Biochemist: The target is a bacterial sensory transduction regulator from Phascolarctobacterium: MMNKKAEVYQKFLEENKINWSDVFEVPKADEVPEESFMHPVVFRSAIGIQGQNLPTMLVIDDSIYVMLQVRVGAGLVKEANKAAVLEHLNALNENYKVFKYYADEAGNIIIESCIPSTDDQFVPQMIHAVIDVIVDHLNSEYPKLMKAVWAE

The starting nanobody, numbered sequentially along its chain, is: QVQLQESGGGLVQAGGSLTLSCAVSGLTFSTYSMGWFRQAPGKEREFVAAISRGSLFTYYTDSVKGRFTISRDNAKNTVFLQMNSLKPEDTAVYYCAATERKTSLYLHKEELYDYWGQGTQVTVSS

Predicted starting complex, target first:
């Protein structure tokens, strides 16, 4: 069963002729009670920057949290560069409003944005406004971040 | 100066395939969204397909979805339209267009586009 916001979003995409690369409903895991299942729908594509494809994922479920994630790079943060990279990510977080960077335990660099939305106040256009800001940001800041990652 | 140059048009039998190319110069190609439009004789120009900057989203008019594929190669400053299963109704002059708007929305709308090519003729015989 698709959640209400995902139904609205898919209709919006159809009406505006917009296509993600992939869309699927996440099935309930056996250990999750039916009353706790949030009916997540995942939309996937990639942002092409400097010859790289950065996996991009949007998750819409029954919660008020519409979650957008971009994997900027996999396994990029290592012991040798960790201090410099984290300092660079912190500076980016200070200067940009609608998303955050973090490094996970596997050393991946992630951009994440949460768009709070109740079913009654869901505005599909806001998802695309946030995505457009992230694409613009990556066009200008991705090369500098990679220099910090690969600094010699 | 900005230039968009289409190529790859021609005469093809119904059911056949063509690949259109549009070479772009005079702008920073990777920051532009690109579109294809077409105009058949006696008709208004209509939207065919678009691809957002960053290639995150594609757009297709209903009559070509599943048959046509838009793609881009930023290293070659080129956008492509692969046209398969061509029909006589696809006969038109095809135009490449570029918009400097930073939005990924509304790329099917002609008024969003700032730069246009001269067009290439595609003729599909029955």
């Amino acid at each position: 069963m698709m959640n209400k916001k995902a139904e609205v979003y898919q209709k919006f995409l159809e009406e505006n002729k917009i296509n993600w690369s992939d869309v699927f409903e996440v099935p309930k895991a056996d250990e999750v009670p039916e009353e706790s299942f949030m009916h997540p729908v995942v939309f996937r594509s990639a942002i092409g920057i400097q010859g790289q494809n950065l996996p991009t994922m949007l998750v819409i479920d029954d919660s008020i949290y519409v979650m957008l994630q971009v994997r900027v790079g996999a396994g990029l943060v290592k012991e040798a560069n960790k201090a410099a990279v984290l300092e660079h990510l912190n500076a980016l977080n200070e200067n940009y409003k609608v998303f955050k960077y973090y490094a996970d335990e596997a050393g991946n660099i992630i951009i994440e944005s949460c768009i709070p939305s109740t079913d009654d106040q869901f505005v599909p256009q806001m998802i695309h406004a946030v995505i457009d800001v992230i694409v613009d940001h990556l066009n200008s800041e991705y090369p500098k971040l990679m220099k910090a990652v690969w600094a010699e | 100066q900005v230039q968009l140059q289409e190529s790859g048009g021609g005469l093809v039998q119904a059911g056949g395939s063509l690949t259109l190319s549009c070479a772009v110069s005079g702008l920073t190609f990777s920051t532009y969204s690109m579109g294809w439009f077409r105009q058949a004789p006696g008709k208004e120009r209509e939207f065919v397909a678009a691809i957002s900057r960053g290639s995150l989203f594609t757009y297709y008019t209903d009559s070509v979805k599943g048959r046509f594929t838009i793609s881009r190669d930023n290293a070659k400053n080129t956008v492509f339209l692969q046209m398969n299963s061509l029909k006589p109704e696809d006969t038109a002059v095809y135009y490449c267009a570029a918009t400097e708007r930073k939005t990924s929305l509304y790329l099917h709308k002609e008024e969003l586009y700032d730069y246009w090519g001269q067009g290439t003729q595609v003729t599909v015989s029955s």

Structural biologist: Every structure and effect on binding here comes from computation, not experiment.

Biochemist: In the binder's CDR2, Y59 rests against the target's K17 and I18. Is the Y59H mutant predicted to be less sticky?

Structural biologist: No, about equally sticky, so the starting design stays. Histidine keeps both contacts and adds a hydrogen bond to the K17 backbone. Either ring seems to suit this target loop.

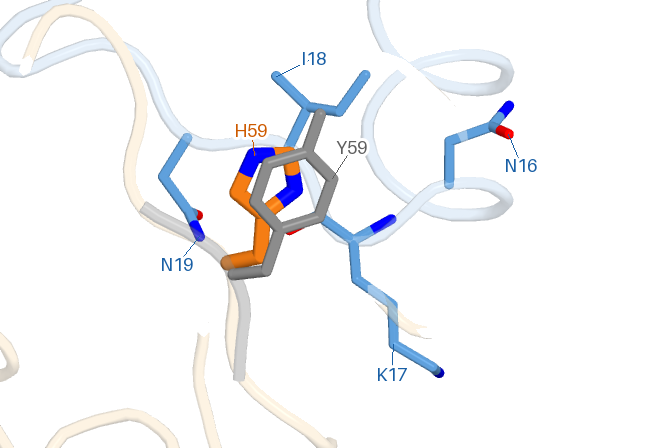
Y59H beside target residues N16 to N19, with the old side chain gray, the new one orange and the target blue. Each close-up shows one of several predicted models, with close polar atoms joined by dashes; the discussion ignores those that don't recur across predictions.

Biochemist: The binder's F57 contacts target I18, W20, H128 and I131, while S104 in CDR3 hydrogen-bonds to target D132. Does predicted binding survive F57L/S104R intact?

Structural biologist: No, it weakens sharply, and no reliable bound structure emerges. Arginine may be too large for the serine's place, but this mutant cannot separate the two edits.

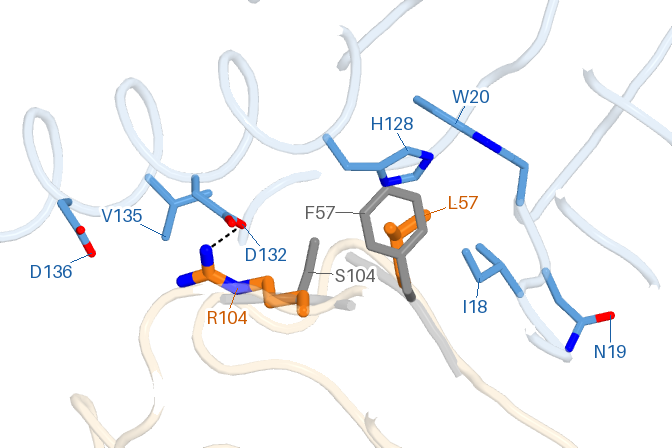
F57L/S104R with target I18, W20, H128 and D132.

Biochemist: H108 in CDR3 lies against target N16 and K17. Is H108N predicted to improve on the best design so far?

Structural biologist: Yes, an improvement, and it carries forward. Asparagine only grazes those residues, while binder Y59 gains contact with N16. Perhaps the smaller side chain lets its neighbors settle closer.

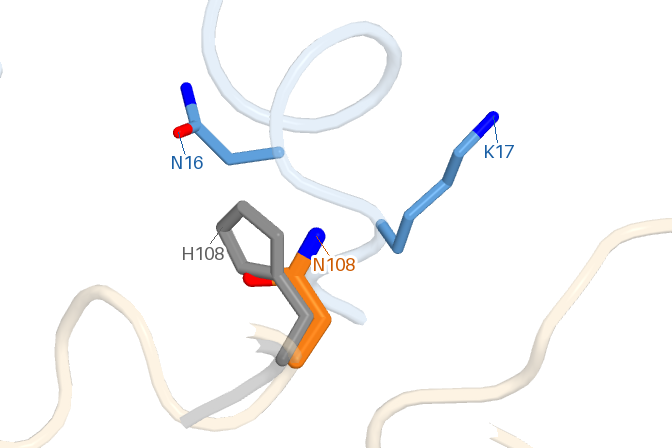
H108N beside target N16 and K17.

Biochemist: The binder's T103, also in CDR3, just brushes target D132. Does T103Y make the modelled binder less sticky?

Structural biologist: Yes, far less sticky. Tyrosine makes no more of D132, and binder Y59 loses its contact with target N16. That hardly explains the drop; a larger side chain might disturb the loop's shape.

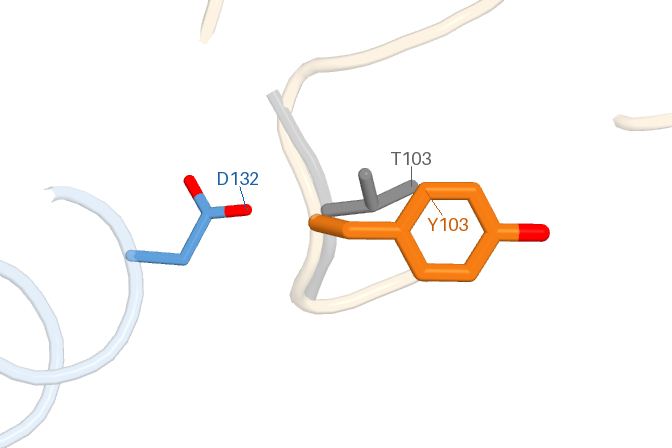
T103Y near target D132.

Biochemist: The binder's G54 shares a backbone hydrogen bond with target G48, and its K102 forms a salt bridge with target D136. Does predicted binding survive G54S/K102N?

Structural biologist: Yes, intact but no better, so neither edit is kept. Serine preserves the backbone bond and touches target I47 and V135. Asparagine trades the salt bridge for a hydrogen bond to the target's D132 backbone, and binder R53 and L56 shed some contacts. Gains and losses may cancel.

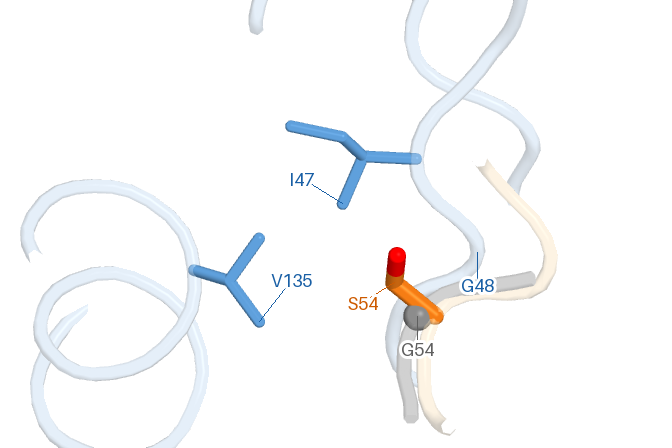
G54S beside target I47, G48 and V135.

Biochemist: The backbone of binder T58 hydrogen-bonds to target N19. Is G54D/T58W, which also replaces that glycine facing G48, a predicted improvement?

Structural biologist: No, a large step backward, with no dependable placement on the target. Both original residues bind through their backbones, and added charge or bulk could obstruct such a close approach. Either edit might be responsible.

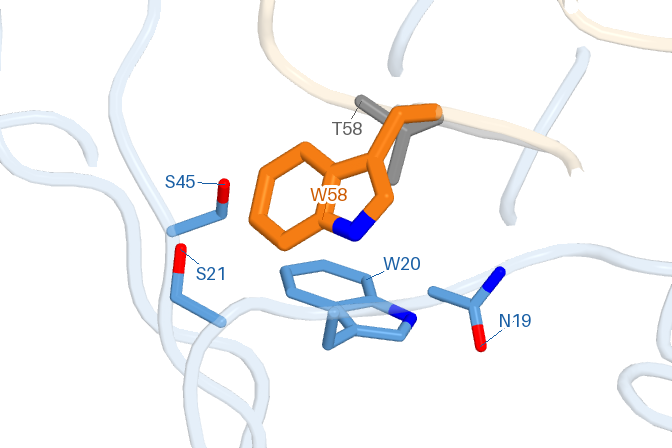
T58W with target N19, W20, S21 and S45.

Biochemist: In the best design so far, binder S104 hydrogen-bonds to target H128 and D132. Is the S104A mutant expected to be less sticky?

Structural biologist: Yes, much less. Alanine retains only the backbone bond to D132, and binder R53 and L56 lose some contacts too. The serine hydroxyl probably anchors CDR3 to two polar side chains on this helix.

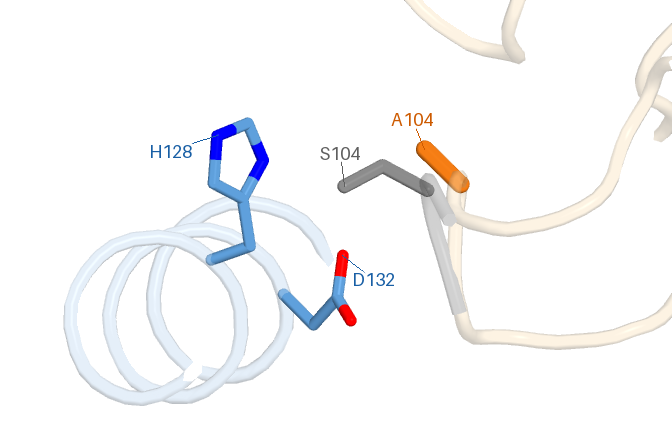
S104A beside target H128 and D132.

Biochemist: Y32 in CDR1 has no consistent target contact, while binder F57 reaches target I18, W20, H128 and I131. Does predicted binding survive Y32S/F57L intact?

Structural biologist: Yes, and it improves, so both edits join H108N. S32 likewise makes no lasting contact, leucine keeps only I18 and W20, and binder T31 now meets target N139. The contacts don't reveal which edit helps. Since leucine is tolerated here, S104R becomes the likelier cause of the earlier F57L/S104R loss.

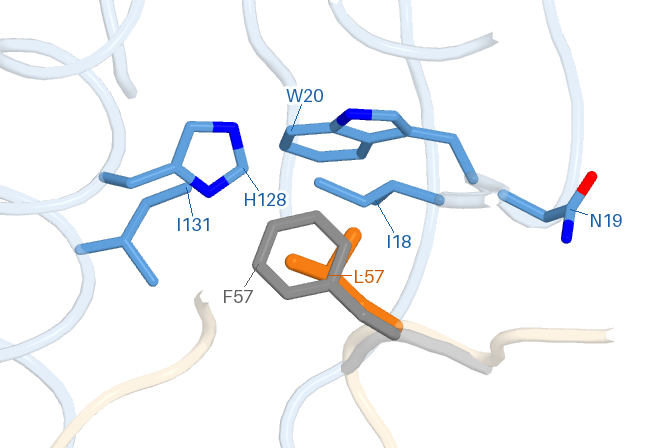
F57L with target I18, W20, H128 and I131.

Biochemist: L56 in CDR2 nestles among the target's S45, A46, I47, T56 and I131, with a backbone hydrogen bond to S45. Is L56Q predicted to beat the best design so far?

Structural biologist: No, it falls far behind. Glutamine touches A46 and hydrogen-bonds to target N53, but loses the other contacts. A polar amide seems a poor match for this largely hydrophobic pocket between strands and helix.

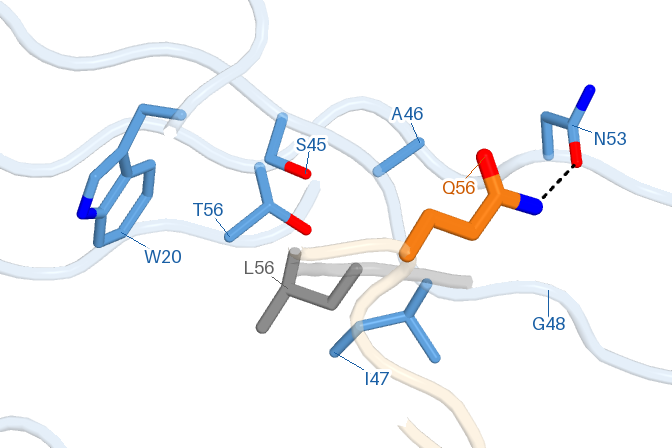
L56Q with target S45, A46, I47, N53 and T56.

Biochemist: L105 in CDR3 sits against target F12, Q125 and H128. Does L105H leave the binder less sticky in the prediction?

Structural biologist: Yes, far less sticky. Histidine holds on to F12 alone. Leucine's branched, nonpolar side chain probably bridges these two target helices better than a flat, polar ring.

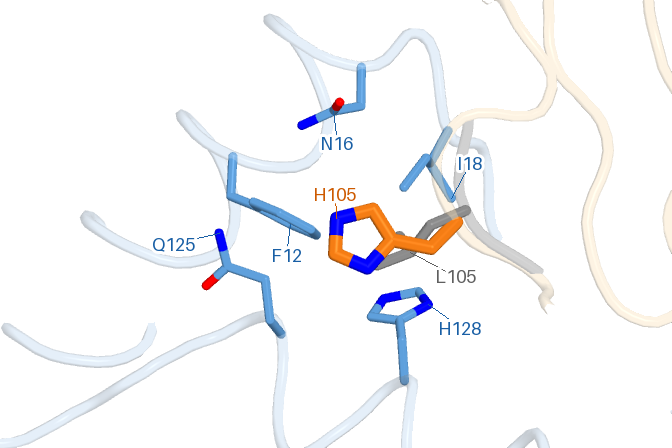
L105H with target F12, Q125 and H128.

Biochemist: Back at binder L56, in its pocket by target I47 and I131, does computed binding survive L56A intact?

Structural biologist: No, it weakens greatly. The backbone bond to target S45 remains, but the side-chain packing vanishes, and binder S104 loses its bond to target H128. Being nonpolar is apparently not enough; the residue must also fill the space.

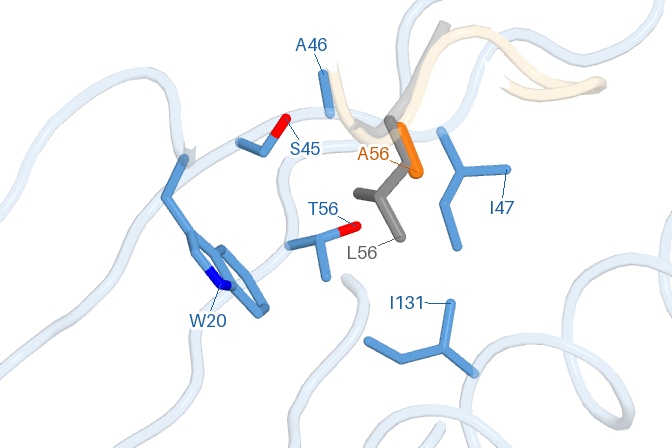
L56A with target S45, A46, I47, T56 and I131.

Biochemist: What about L56D, in place of the same leucine against the target's S45 to I47 strand? Is that a predicted improvement?

Structural biologist: No, a big step backward. Aspartate hydrogen-bonds to target S21, S45 and the A46 backbone, but gives up target I47, T56 and I131. The new bonds probably cannot repay the lost hydrophobic contact and the cost of burying a charge.

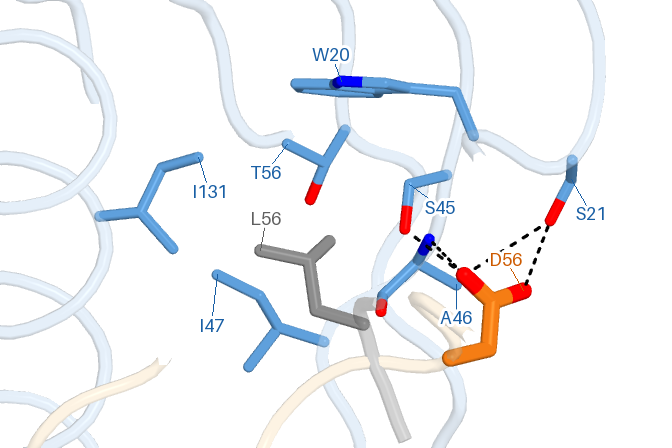
L56D with target S21, S45, A46, I47 and I131.

Biochemist: T31 in CDR1 touches target N139, and binder L56 still occupies its pocket. Is the T31Y/L56Y mutant predicted to be less sticky?

Structural biologist: Yes, less sticky, though the drop is milder than with the other L56 edits. Y31 still touches N139. Y56 contacts target W20 and I131 and hydrogen-bonds to target H128, whose bond to binder S104 disappears. The ring may preserve some hydrophobic contact while fitting less well, but T31Y could also contribute.

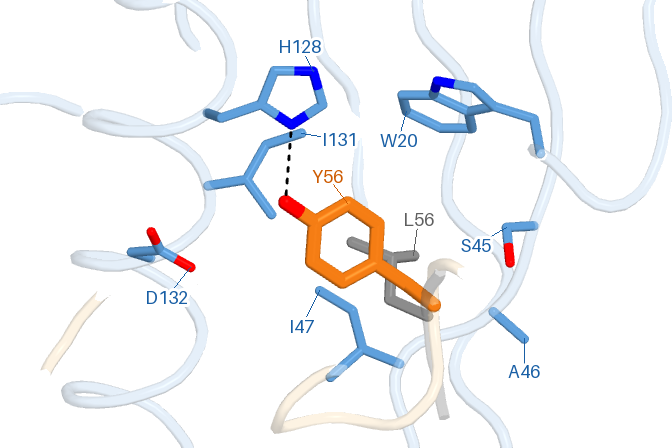
L56Y with target W20, S45, H128 and I131.

Biochemist: With binder T31 against target N139 and binder T103 skimming target D132, does predicted binding survive T31R/T103I intact?

Structural biologist: No, it weakens. Arginine adds a hydrogen bond to the N139 backbone and isoleucine scarcely reaches D132, while binder S104 loses its bond to target H128. As with T103Y, a larger residue at 103 may unsettle CDR3, although neither edit is isolated here.

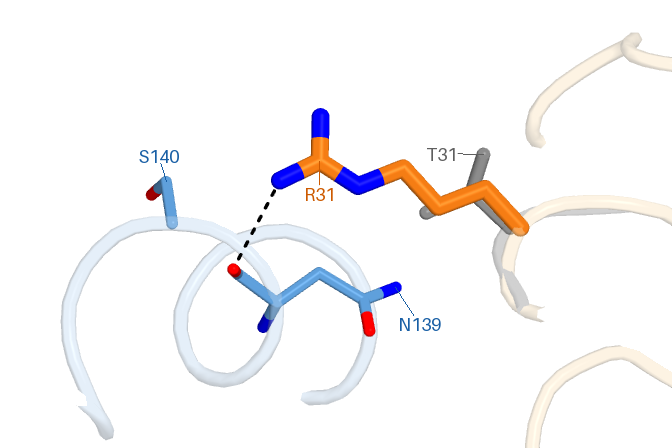
T31R beside target N139 and S140.

Biochemist: The binder's L57 leans on target I18 and W20. Is L57D predicted to improve on the best design so far?

Structural biologist: No, it is far worse, and yields no trustworthy complex. Phenylalanine and leucine both suit this nonpolar patch, so a charged carboxylate is probably unwelcome there.

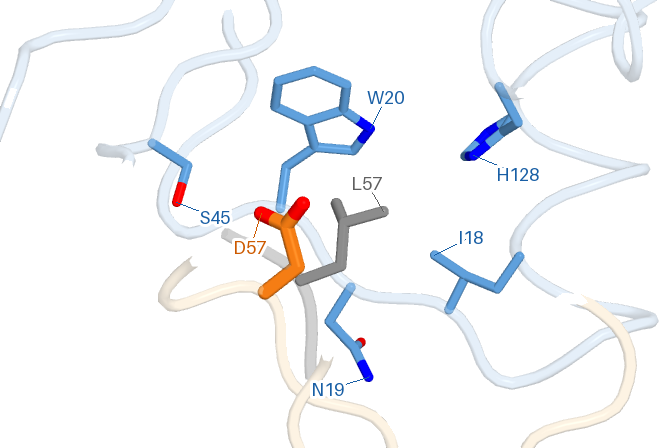
L57D laid onto the earlier design's pose, with target I18, W20 and H128.

Biochemist: Which design comes out best overall?

Structural biologist: The one carrying Y32S/F57L/H108N, which has a confidently modelled interface and is predicted to bind far better than the start: QVQLQESGGGLVQAGGSLTLSCAVSGLTFSTSSMGWFRQAPGKEREFVAAISRGSLLTYYTDSVKGRFTISRDNAKNTVFLQMNSLKPEDTAVYYCAATERKTSLYLNKEELYDYWGQGTQVTVSS

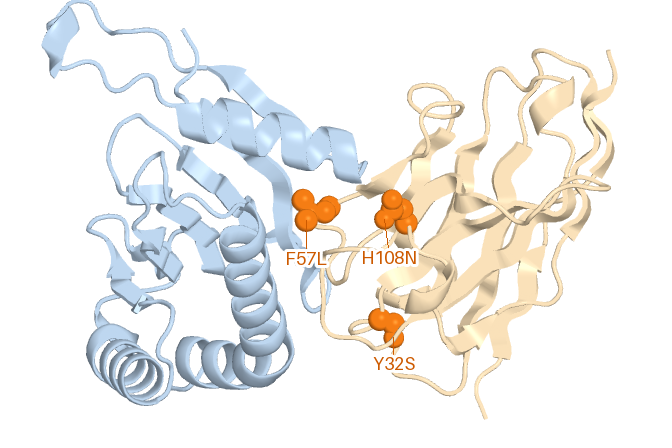
The whole final complex, with the target pale blue, the binder pale orange and the side chains that differ from the start as orange spheres.

Biochemist: So what does this target want from a binder?

Structural biologist: The predictions favor leucine at binder position 56, filling the pocket by target I47 and I131, a hydrophobic residue at 57 against target I18 and W20, and leucine at 105 against target F12, Q125 and H128. They favor serine at 104, bonding to target H128 and D132, and asparagine over histidine at 108.

Around that core, the modelled backbones of binder G54, T58 and Y60 pair with target G48, N19 and K17. Binder R53 and K102 form salt bridges with target D136, as binder D62 does with target K17, though the K102 bridge may be replaceable.

The predictions argue against polar or charged substitutes for those leucines, shrinking 56, removing the hydroxyl at 104 and enlarging 103, and less certainly against charge at 54 or bulk at 58. In these models, an extra hydrogen bond does not make up for lost hydrophobic fit.